# Mutating a minibinder against a bacterial PqqD family protein

Our target is a bacterial PqqD family protein.

Target sequence: MKENYIIKNNRIISRLIDGKMVILNSEGKTLYILNEIGTKIWELCDGSNRIKDIVSKLCHEYDIEKDIAKKDVLDFVNQLLQADLLFVSKDSGQE

Starting binder sequence: MEFFRPNERELLALIASIISELRELLEDEGEEDVDDMTLDELERVLERQGRKIERLAREHGDEEYDEYAFLYYVARYLIERARRQ

Predicted structure:
């Protein structure tokens, strides 16, 4: 089964403030504040990574158990997709 | 993997951090320590900053001050969130 790549909605404004990613939705009505790991996941949603790639990179950097990381990444990314902060793409964005 | 859910103290710290950043960007002369301000004091400083941002955007073009406006709106949002707690 082919996994989709995860990319930020380009209309979303975000800024790192006091070490936390702050994201305002496109309507300017809802503010999302991410912790350290959420911020890292957000940064990895750049069109070059699928869920499995994000999980692998987090496990490498943070010494997190893979099954736990997979569940947490899926739940988090799905929340951001539902809020229209992220999109999915079938292409990696490579050449 | 969770959203950061700030308590009242953390909200005040975020608001103060934004105001400090806006002071530097606006080259404001305020010298009061924002870390010791009450929510009301922080709001008064932010409102002055907002008026200055609006004036500068009119004079020099809105696009040059998009980052200032973003910081202002985030601080306003956090103040409202803190008042509801």
């Amino acid at each position: 089964m082919k996994e989709n790549y995860i990319i930020k909605n380009n209309r979303i404004i975000s800024r790192l403030i006091d070490g936390k990613m702050v994201i305002l939705n496109s309507e300017g009505k809802t503010l999302y504040i991410l912790n350290e790991i959420g911020t890292k996941i957000w940064e990895l949603c750049d069109g070059s990574n699928r869920i499995k790639d994000i999980v692998s990179k987090l496990c490498h950097e943070y010494d997190i158990e893979k099954d736990i990381a997979k569940k947490d990444v899926l739940d988090f990314v799905n929340q951001l997709l539902q809020a229209d902060l992220l999109f999915v793409s079938k292409d990696s964005g490579q050449e | 993997m969770e959203f950061f859910r700030p308590n009242e103290r953390e909200l005040l710290a975020l608001i103060a951090s934004i105001i400090s950043e806006l002071r530097e960007l606006l080259e404001d002369e305020g010298e009061e320590d924002v870390d010791d301000m009450t929510l009301d004091e922080l709001e008064r400083v932010l409102e002055r900053q907002g008026r200055k941002i609006e004036r500068l955007a009119r004079e020099h073009g809105d696009e040059e001050y998009d980052e200032y406006a973003f910081l202002y709106y985030v601080a306003r949002y956090l103040i409202e969130r803190a008042r509801r707690q």

Every structure and binding effect here is a computed estimate, and none has been tested by experiment.

## 1. Positions 67 and 81

We begin in the binder's third helix, mutating glutamate 67 to arginine and arginine 81 to alanine. Predicted affinity falls sharply. Glu67 forms a salt bridge with the target's Arg15, whereas arginine brings a like charge and makes no steady contact. Position 81 gives up only a faint touch, so the charge reversal is the likelier culprit. We keep the starting sequence as our parent.

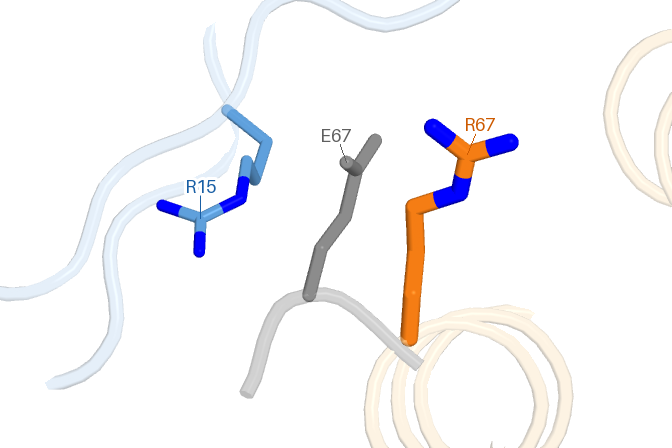
Glutamate 67 to arginine beside target Arg15, with the old side chain gray, the new one orange and target residues blue. Dashes in these pictures mark polar contacts in a single prediction; the text counts only contacts that most of the models share.

## 2. Positions 14 and 67

Next come leucine 14 to glutamine, in the first helix, and glutamate 67 to tryptophan. This variant scores far below the parent sequence. The model cannot place it reliably, so we have no new contacts to read. Tryptophan cannot replace the salt bridge to target Arg15, and glutamine puts a polar group near target Ile17 and Ile33. Either could matter.

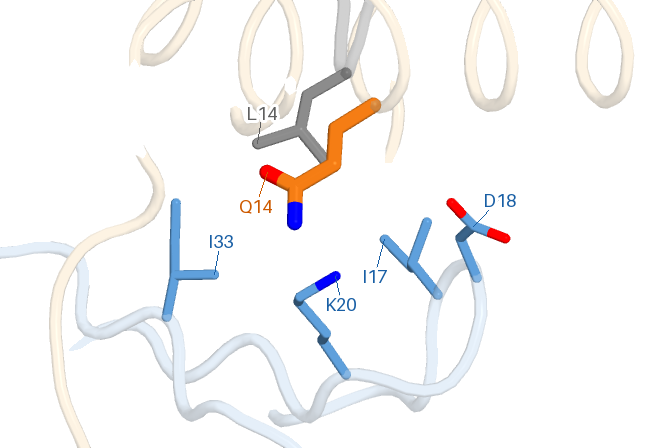
Leucine 14 to glutamine, with target Ile17, Asp18, Lys20 and Ile33.

## 3. Positions 2 and 77

Now take glutamate 2 to leucine and tyrosine 77 to isoleucine. Predicted affinity rises, and this becomes the parent sequence. In the binder's N-terminal loop, Leu2 keeps a backbone hydrogen bond to target Asn35 and adds contact with target Ile37, Gly38 and Phe76, a nonpolar patch that plausibly suits it better than a charged residue. Ile77 meets target Leu31, as tyrosine does, and binder Arg81 now hydrogen-bonds to that leucine's backbone. We cannot divide the credit.

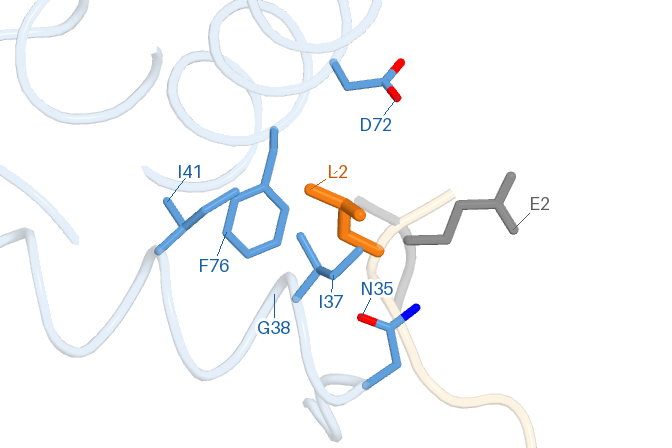
Glutamate 2 to leucine, with target Asn35, Ile37, Gly38 and Phe76.

## 4. Positions 3 and 21

Here we mutate phenylalanine 3 to glycine and glutamate 21 to lysine. The pair is expected to hurt binding. Phe3 lies against the target's Leu34, Phe76, Gln79 and Leu80, and glycine has no side chain to cover them. Binder Leu2 also loses its backbone bond, and Lys21 drops a salt bridge to target Arg15. I suspect the missing ring matters most.

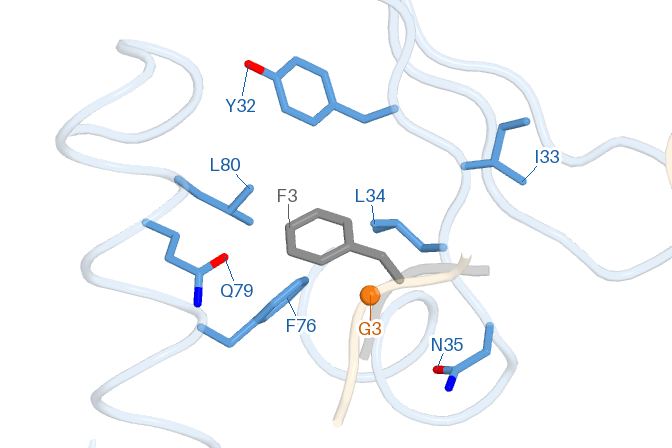
Phenylalanine 3 to glycine, with target Leu34, Phe76, Gln79 and Leu80.

## 5. Positions 74 and 78

Back in the third helix, we have valine 74 to tyrosine and leucine 78 to histidine. By the model, this variant is much less likely to bind. No trustworthy arrangement of the complex emerges. Both parent residues rest on target Leu31, and Val74 also reaches target Val22. Perhaps bulky, partly polar rings fit this greasy surface poorly.

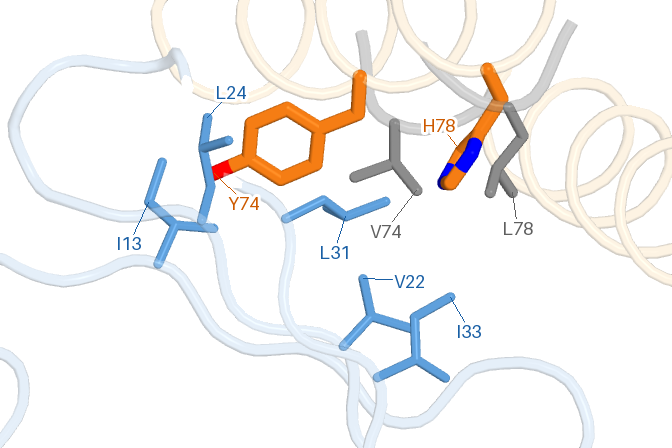
Valine 74 to tyrosine and leucine 78 to histidine, with target Val22, Leu24 and Leu31.

## 6. Positions 71 and 77

What about leucine 71 to isoleucine, with isoleucine 77 to glutamate? Predicted affinity falls. Position 71 shifts its contact from target Ile17 to target Arg15. Glu77 still reaches target Leu31, but a charge beside that nonpolar side chain may be costly. The contacts alone do not settle it.

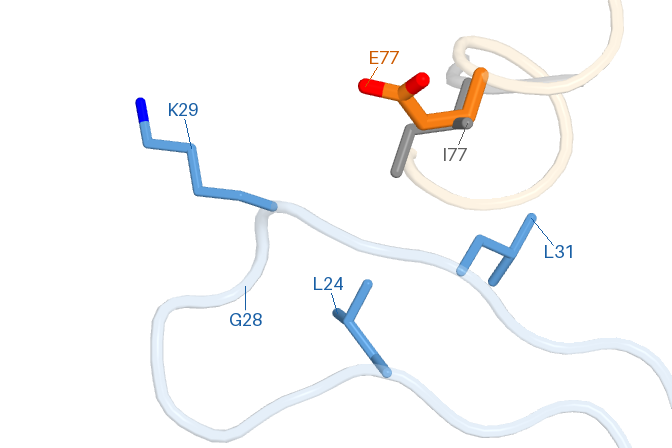
Isoleucine 77 to glutamate, with target Leu24, Lys29 and Leu31.

## 7. Positions 21, 71 and 81

This variant combines glutamate 21 to arginine, leucine 71 to glutamate and arginine 81 to lysine. It scores below the parent sequence. The target's Arg15 loses its salt bridges to both position 21 and the unmutated binder Glu67. Glu71 only grazes target Ile17, and Lys81 lets go of target Leu31. With losses this scattered, we cannot single out a mutation.

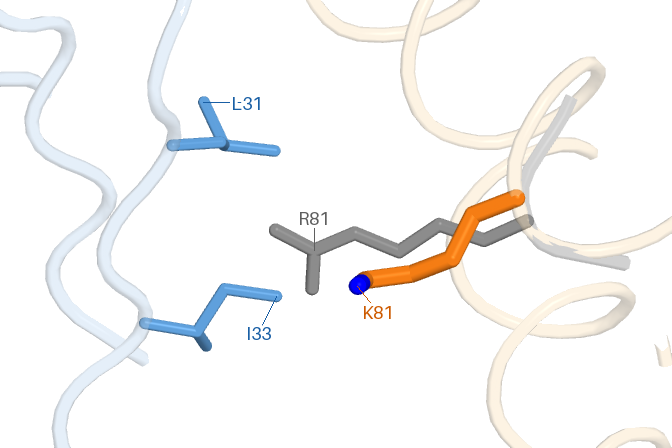
Arginine 81 to lysine, with target Leu31 and Ile33.

## 8. Positions 4, 14 and 21

Consider phenylalanine 4 to methionine, leucine 14 to valine and glutamate 21 to proline. Together they are expected to hurt binding badly. Met4 preserves the backbone hydrogen bond to target Ile33, and position 14 stays marginal. Pro21 removes the salt bridge to target Arg15, but the larger problem may be structural: proline lacks the amide hydrogen a helix needs and could distort the binder's first helix.

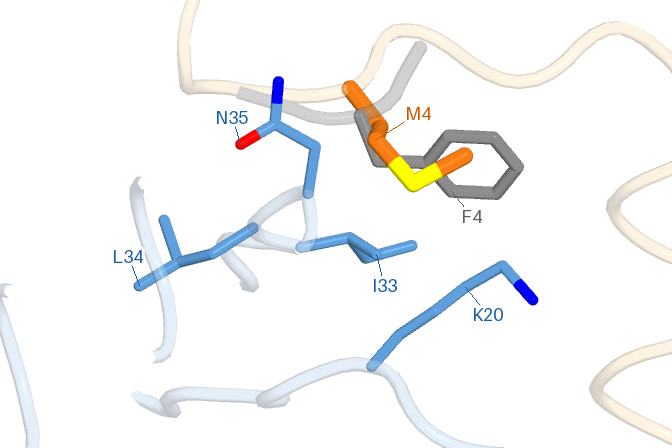
Phenylalanine 4 to methionine, with target Lys20, Ile33, Leu34 and Asn35.

## 9. Positions 4, 17 and 81

Now we mutate phenylalanine 4 to leucine, serine 17 to glutamate and arginine 81 to glutamate. Predicted affinity holds about level, and the parent sequence stays. Leu4 keeps the ring's contacts with target Lys20, Ile33 and Asn35, along with the backbone bond, while position 17 remains peripheral. Glu81 abandons target Leu31, which suggests the arginine's hydrogen bond is dispensable.

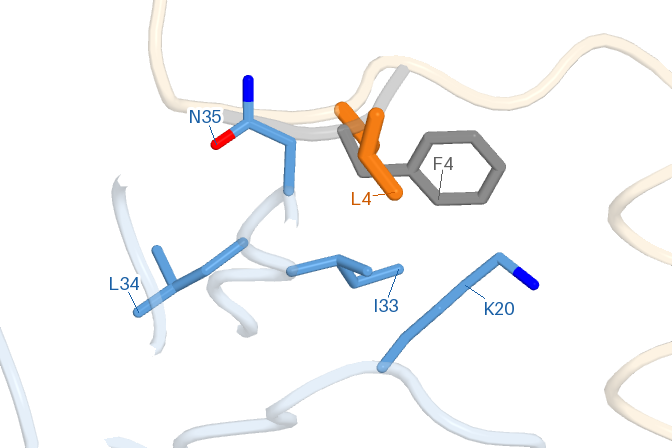
Phenylalanine 4 to leucine, with target Lys20, Ile33, Leu34 and Asn35.

## 10. Positions 74 and 78

Our next pair is valine 74 to leucine and leucine 78 to methionine. The variant scores about even with the parent sequence and is set aside. Leu74 keeps target Val22 but releases target Leu31, while Met78 reaches both. Unlike the earlier rings, these flexible nonpolar side chains seem able to share out the same surface.

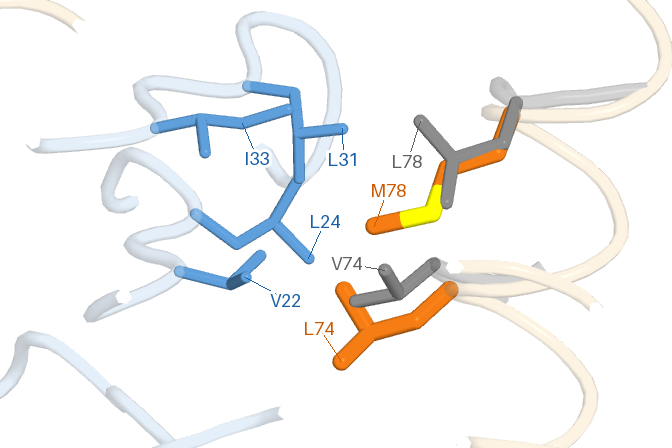
Valine 74 to leucine and leucine 78 to methionine, with target Val22, Leu24 and Leu31.

## 11. Positions 4, 14 and 73

Take phenylalanine 4 to tyrosine, leucine 14 to methionine and tyrosine 73 to lysine. By the model, this variant is more likely to bind, so it becomes the parent sequence. Where Leu14 hardly reaches the target, Met14 settles against its Ile17, Lys20 and Ile33. Position 73, previously unengaged, meets target Leu24, presumably through lysine's hydrocarbon stem. Tyr4 keeps the old contacts and adds target Leu34. The added nonpolar contact is a plausible explanation, though no mutation is isolated.

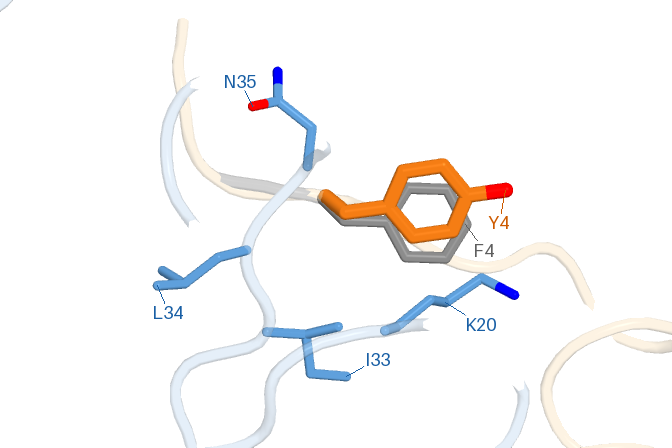
Phenylalanine 4 to tyrosine, with target Lys20, Ile33, Leu34 and Asn35.

## 12. Positions 2 and 4

Here are leucine 2 to glycine and tyrosine 4 back to phenylalanine. Predicted affinity hardly moves, and we retain the parent sequence. Gly2 loses the side-chain contacts but keeps its backbone bond to target Asn35. Meanwhile, binder Met1 moves onto target Ile37, Ile41 and Asp72, perhaps compensating. Phe4 makes the same contacts as tyrosine, so the hydroxyl looks unimportant.

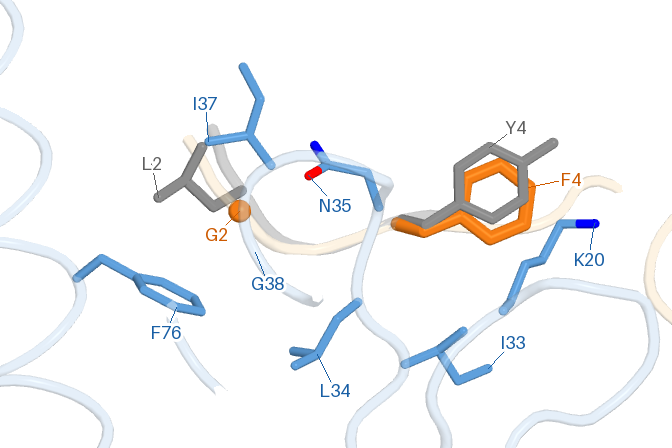
Leucine 2 to glycine and tyrosine 4 to phenylalanine, with target Lys20, Ile33, Asn35, Ile37 and Phe76.

## 13. Positions 3 and 70

We turn to phenylalanine 3 to methionine and phenylalanine 70 to leucine. This variant scores below the parent sequence. Met3 covers most of the old site but misses target Leu34. Phe70 spans the target's Ile13, Ser14, Arg15 and Leu24, of which leucine keeps only Ile13. Both mutations replace a broad ring and lose coverage, so either could contribute.

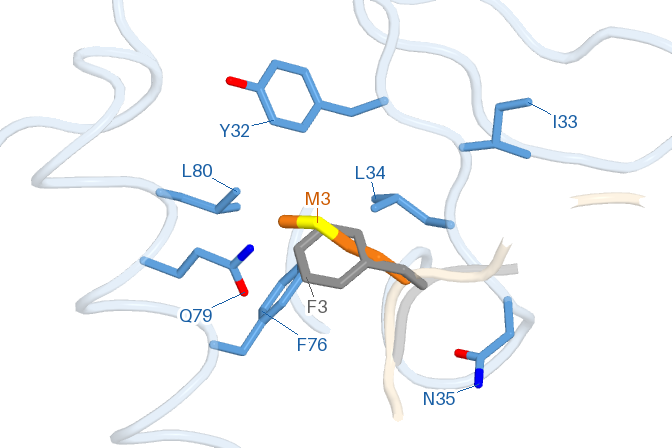
Phenylalanine 3 to methionine, with target Tyr32, Leu34, Phe76, Gln79 and Leu80.

## 14. Positions 67, 70 and 81

Next are glutamate 67 to aspartate, phenylalanine 70 to aspartate and arginine 81 to tyrosine. The combination is expected to hurt binding. Asp67 keeps the charge but is apparently too short to bridge to target Arg15. Asp70 retains only target Ile13, placing a charge by a nonpolar side chain. Tyr81 still touches target Leu31, without the hydrogen bond.

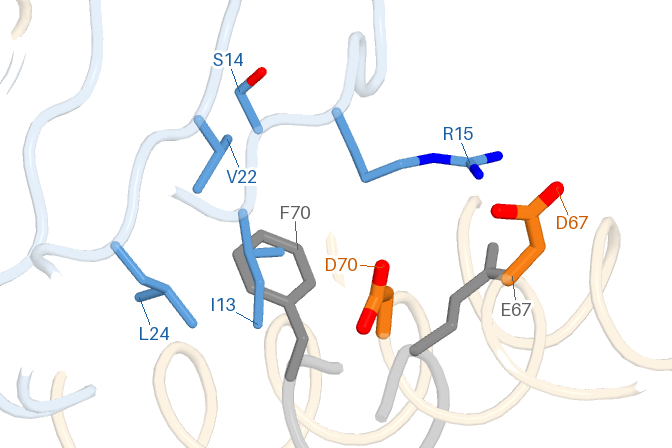
Phenylalanine 70 to aspartate and glutamate 67 to aspartate, with target Ile13, Ser14, Arg15 and Leu24.

## 15. Positions 4 and 70

Now try tyrosine 4 to arginine with phenylalanine 70 to threonine. The variant scores roughly level with the parent sequence, which we keep. Arg4 preserves the contacts and backbone bond despite sitting near the like-charged target Lys20. Thr70 holds only target Ile13, and the contacts do not explain why that is tolerated. It does suggest that losing this ring is not enough to explain the two preceding results.

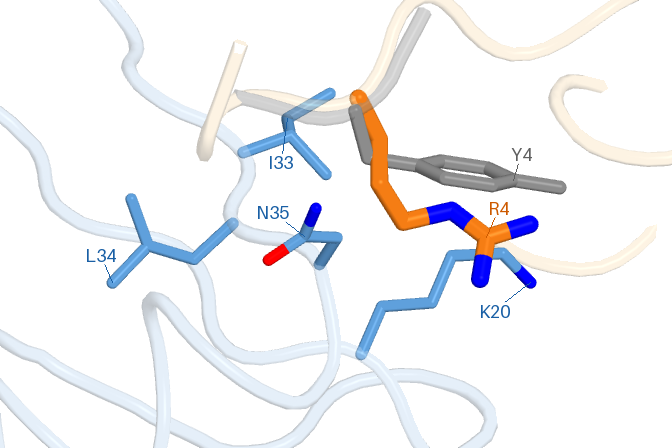
Tyrosine 4 to arginine, with target Lys20, Ile33, Leu34 and Asn35.

## 16. Positions 3, 18 and 21

This variant carries phenylalanine 3 to tyrosine, isoleucine 18 to phenylalanine and glutamate 21 to lysine. Predicted affinity is essentially unchanged, as is our parent sequence. Tyr3 keeps a ring against target Leu34 and Phe76, trading other contacts for a hydrogen bond to target Gln79. Phe18 meets target Ile17, just as isoleucine does. Lys21 again breaks the salt bridge to target Arg15, which points to glycine 3 as the likelier problem in variant 4.

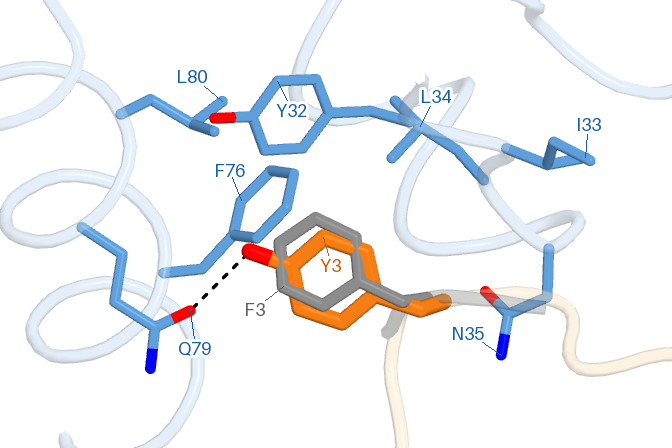
Phenylalanine 3 to tyrosine, with target Leu34, Phe76 and Gln79.

## 17. Positions 13 and 74

Here we mutate alanine 13 to serine and valine 74 to alanine. The pair is expected to help binding, and we carry it forward. Ser13 turns a glancing contact with target Asp18 into a hydrogen bond. Ala74 withdraws from target Val22 and only brushes target Leu31, while binder Phe70 gains target Val22 and binder Ile77 gains target Lys29. The smaller residue may let its neighbors settle closer, but we cannot separate that from the new bond.

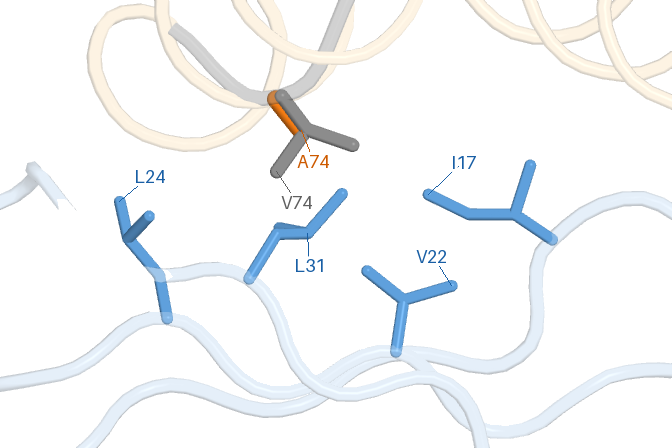
Valine 74 to alanine, with target Val22, Leu24 and Leu31.

## What this target wants

Variant 17 is our best design, carrying the mutations from variants 3 and 11 along with its own. It scores far above the starting binder, and its modeled interface is confident.

Final binder sequence: MLFYRPNERELLSMIASIISELRELLEDEGEEDVDDMTLDELERVLERQGRKIERLAREHGDEEYDEYAFLYKAARILIERARRQ

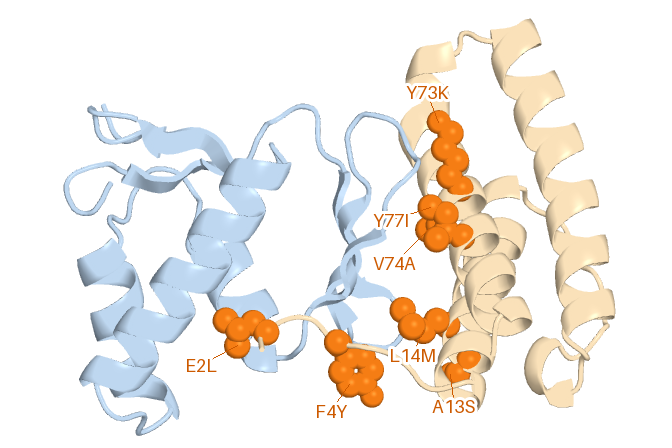
The final complex, with the target pale blue, the binder pale orange and side chains that differ from the start as orange spheres.

So what do the predictions favor? In the binder's N-terminal loop, they favor backbone hydrogen bonds from positions 2 and 4 to target Asn35 and Ile33, with an aromatic ring at position 3 against target Leu34 and Phe76. Leucine suits position 2 without being essential, and position 4 accepts varied long or bulky side chains.

In the first helix, the favored design has a hydrogen-bond donor at position 13 for target Asp18 and a long nonpolar residue at position 14 for target Ile17 and Ile33. In the third helix, glutamate 67 pairs with target Arg15, and every variant replacing it scores lower. Beside the target's Val22, Leu24 and Leu31, the predictions favor a small or aliphatic residue at binder position 74, nonpolar residues at 77 and 78, and lysine at 73. Phe70 covers that strand surface broadly, though threonine is tolerated. Binder Glu21 and Arg81 appear negotiable.

The predictions argue against losing the ring at position 3, putting proline in the first helix, introducing acids at 70, 71 or 77, and placing polar rings at 74 and 78 together. Because every variant combines mutations, each single-position preference remains an inference.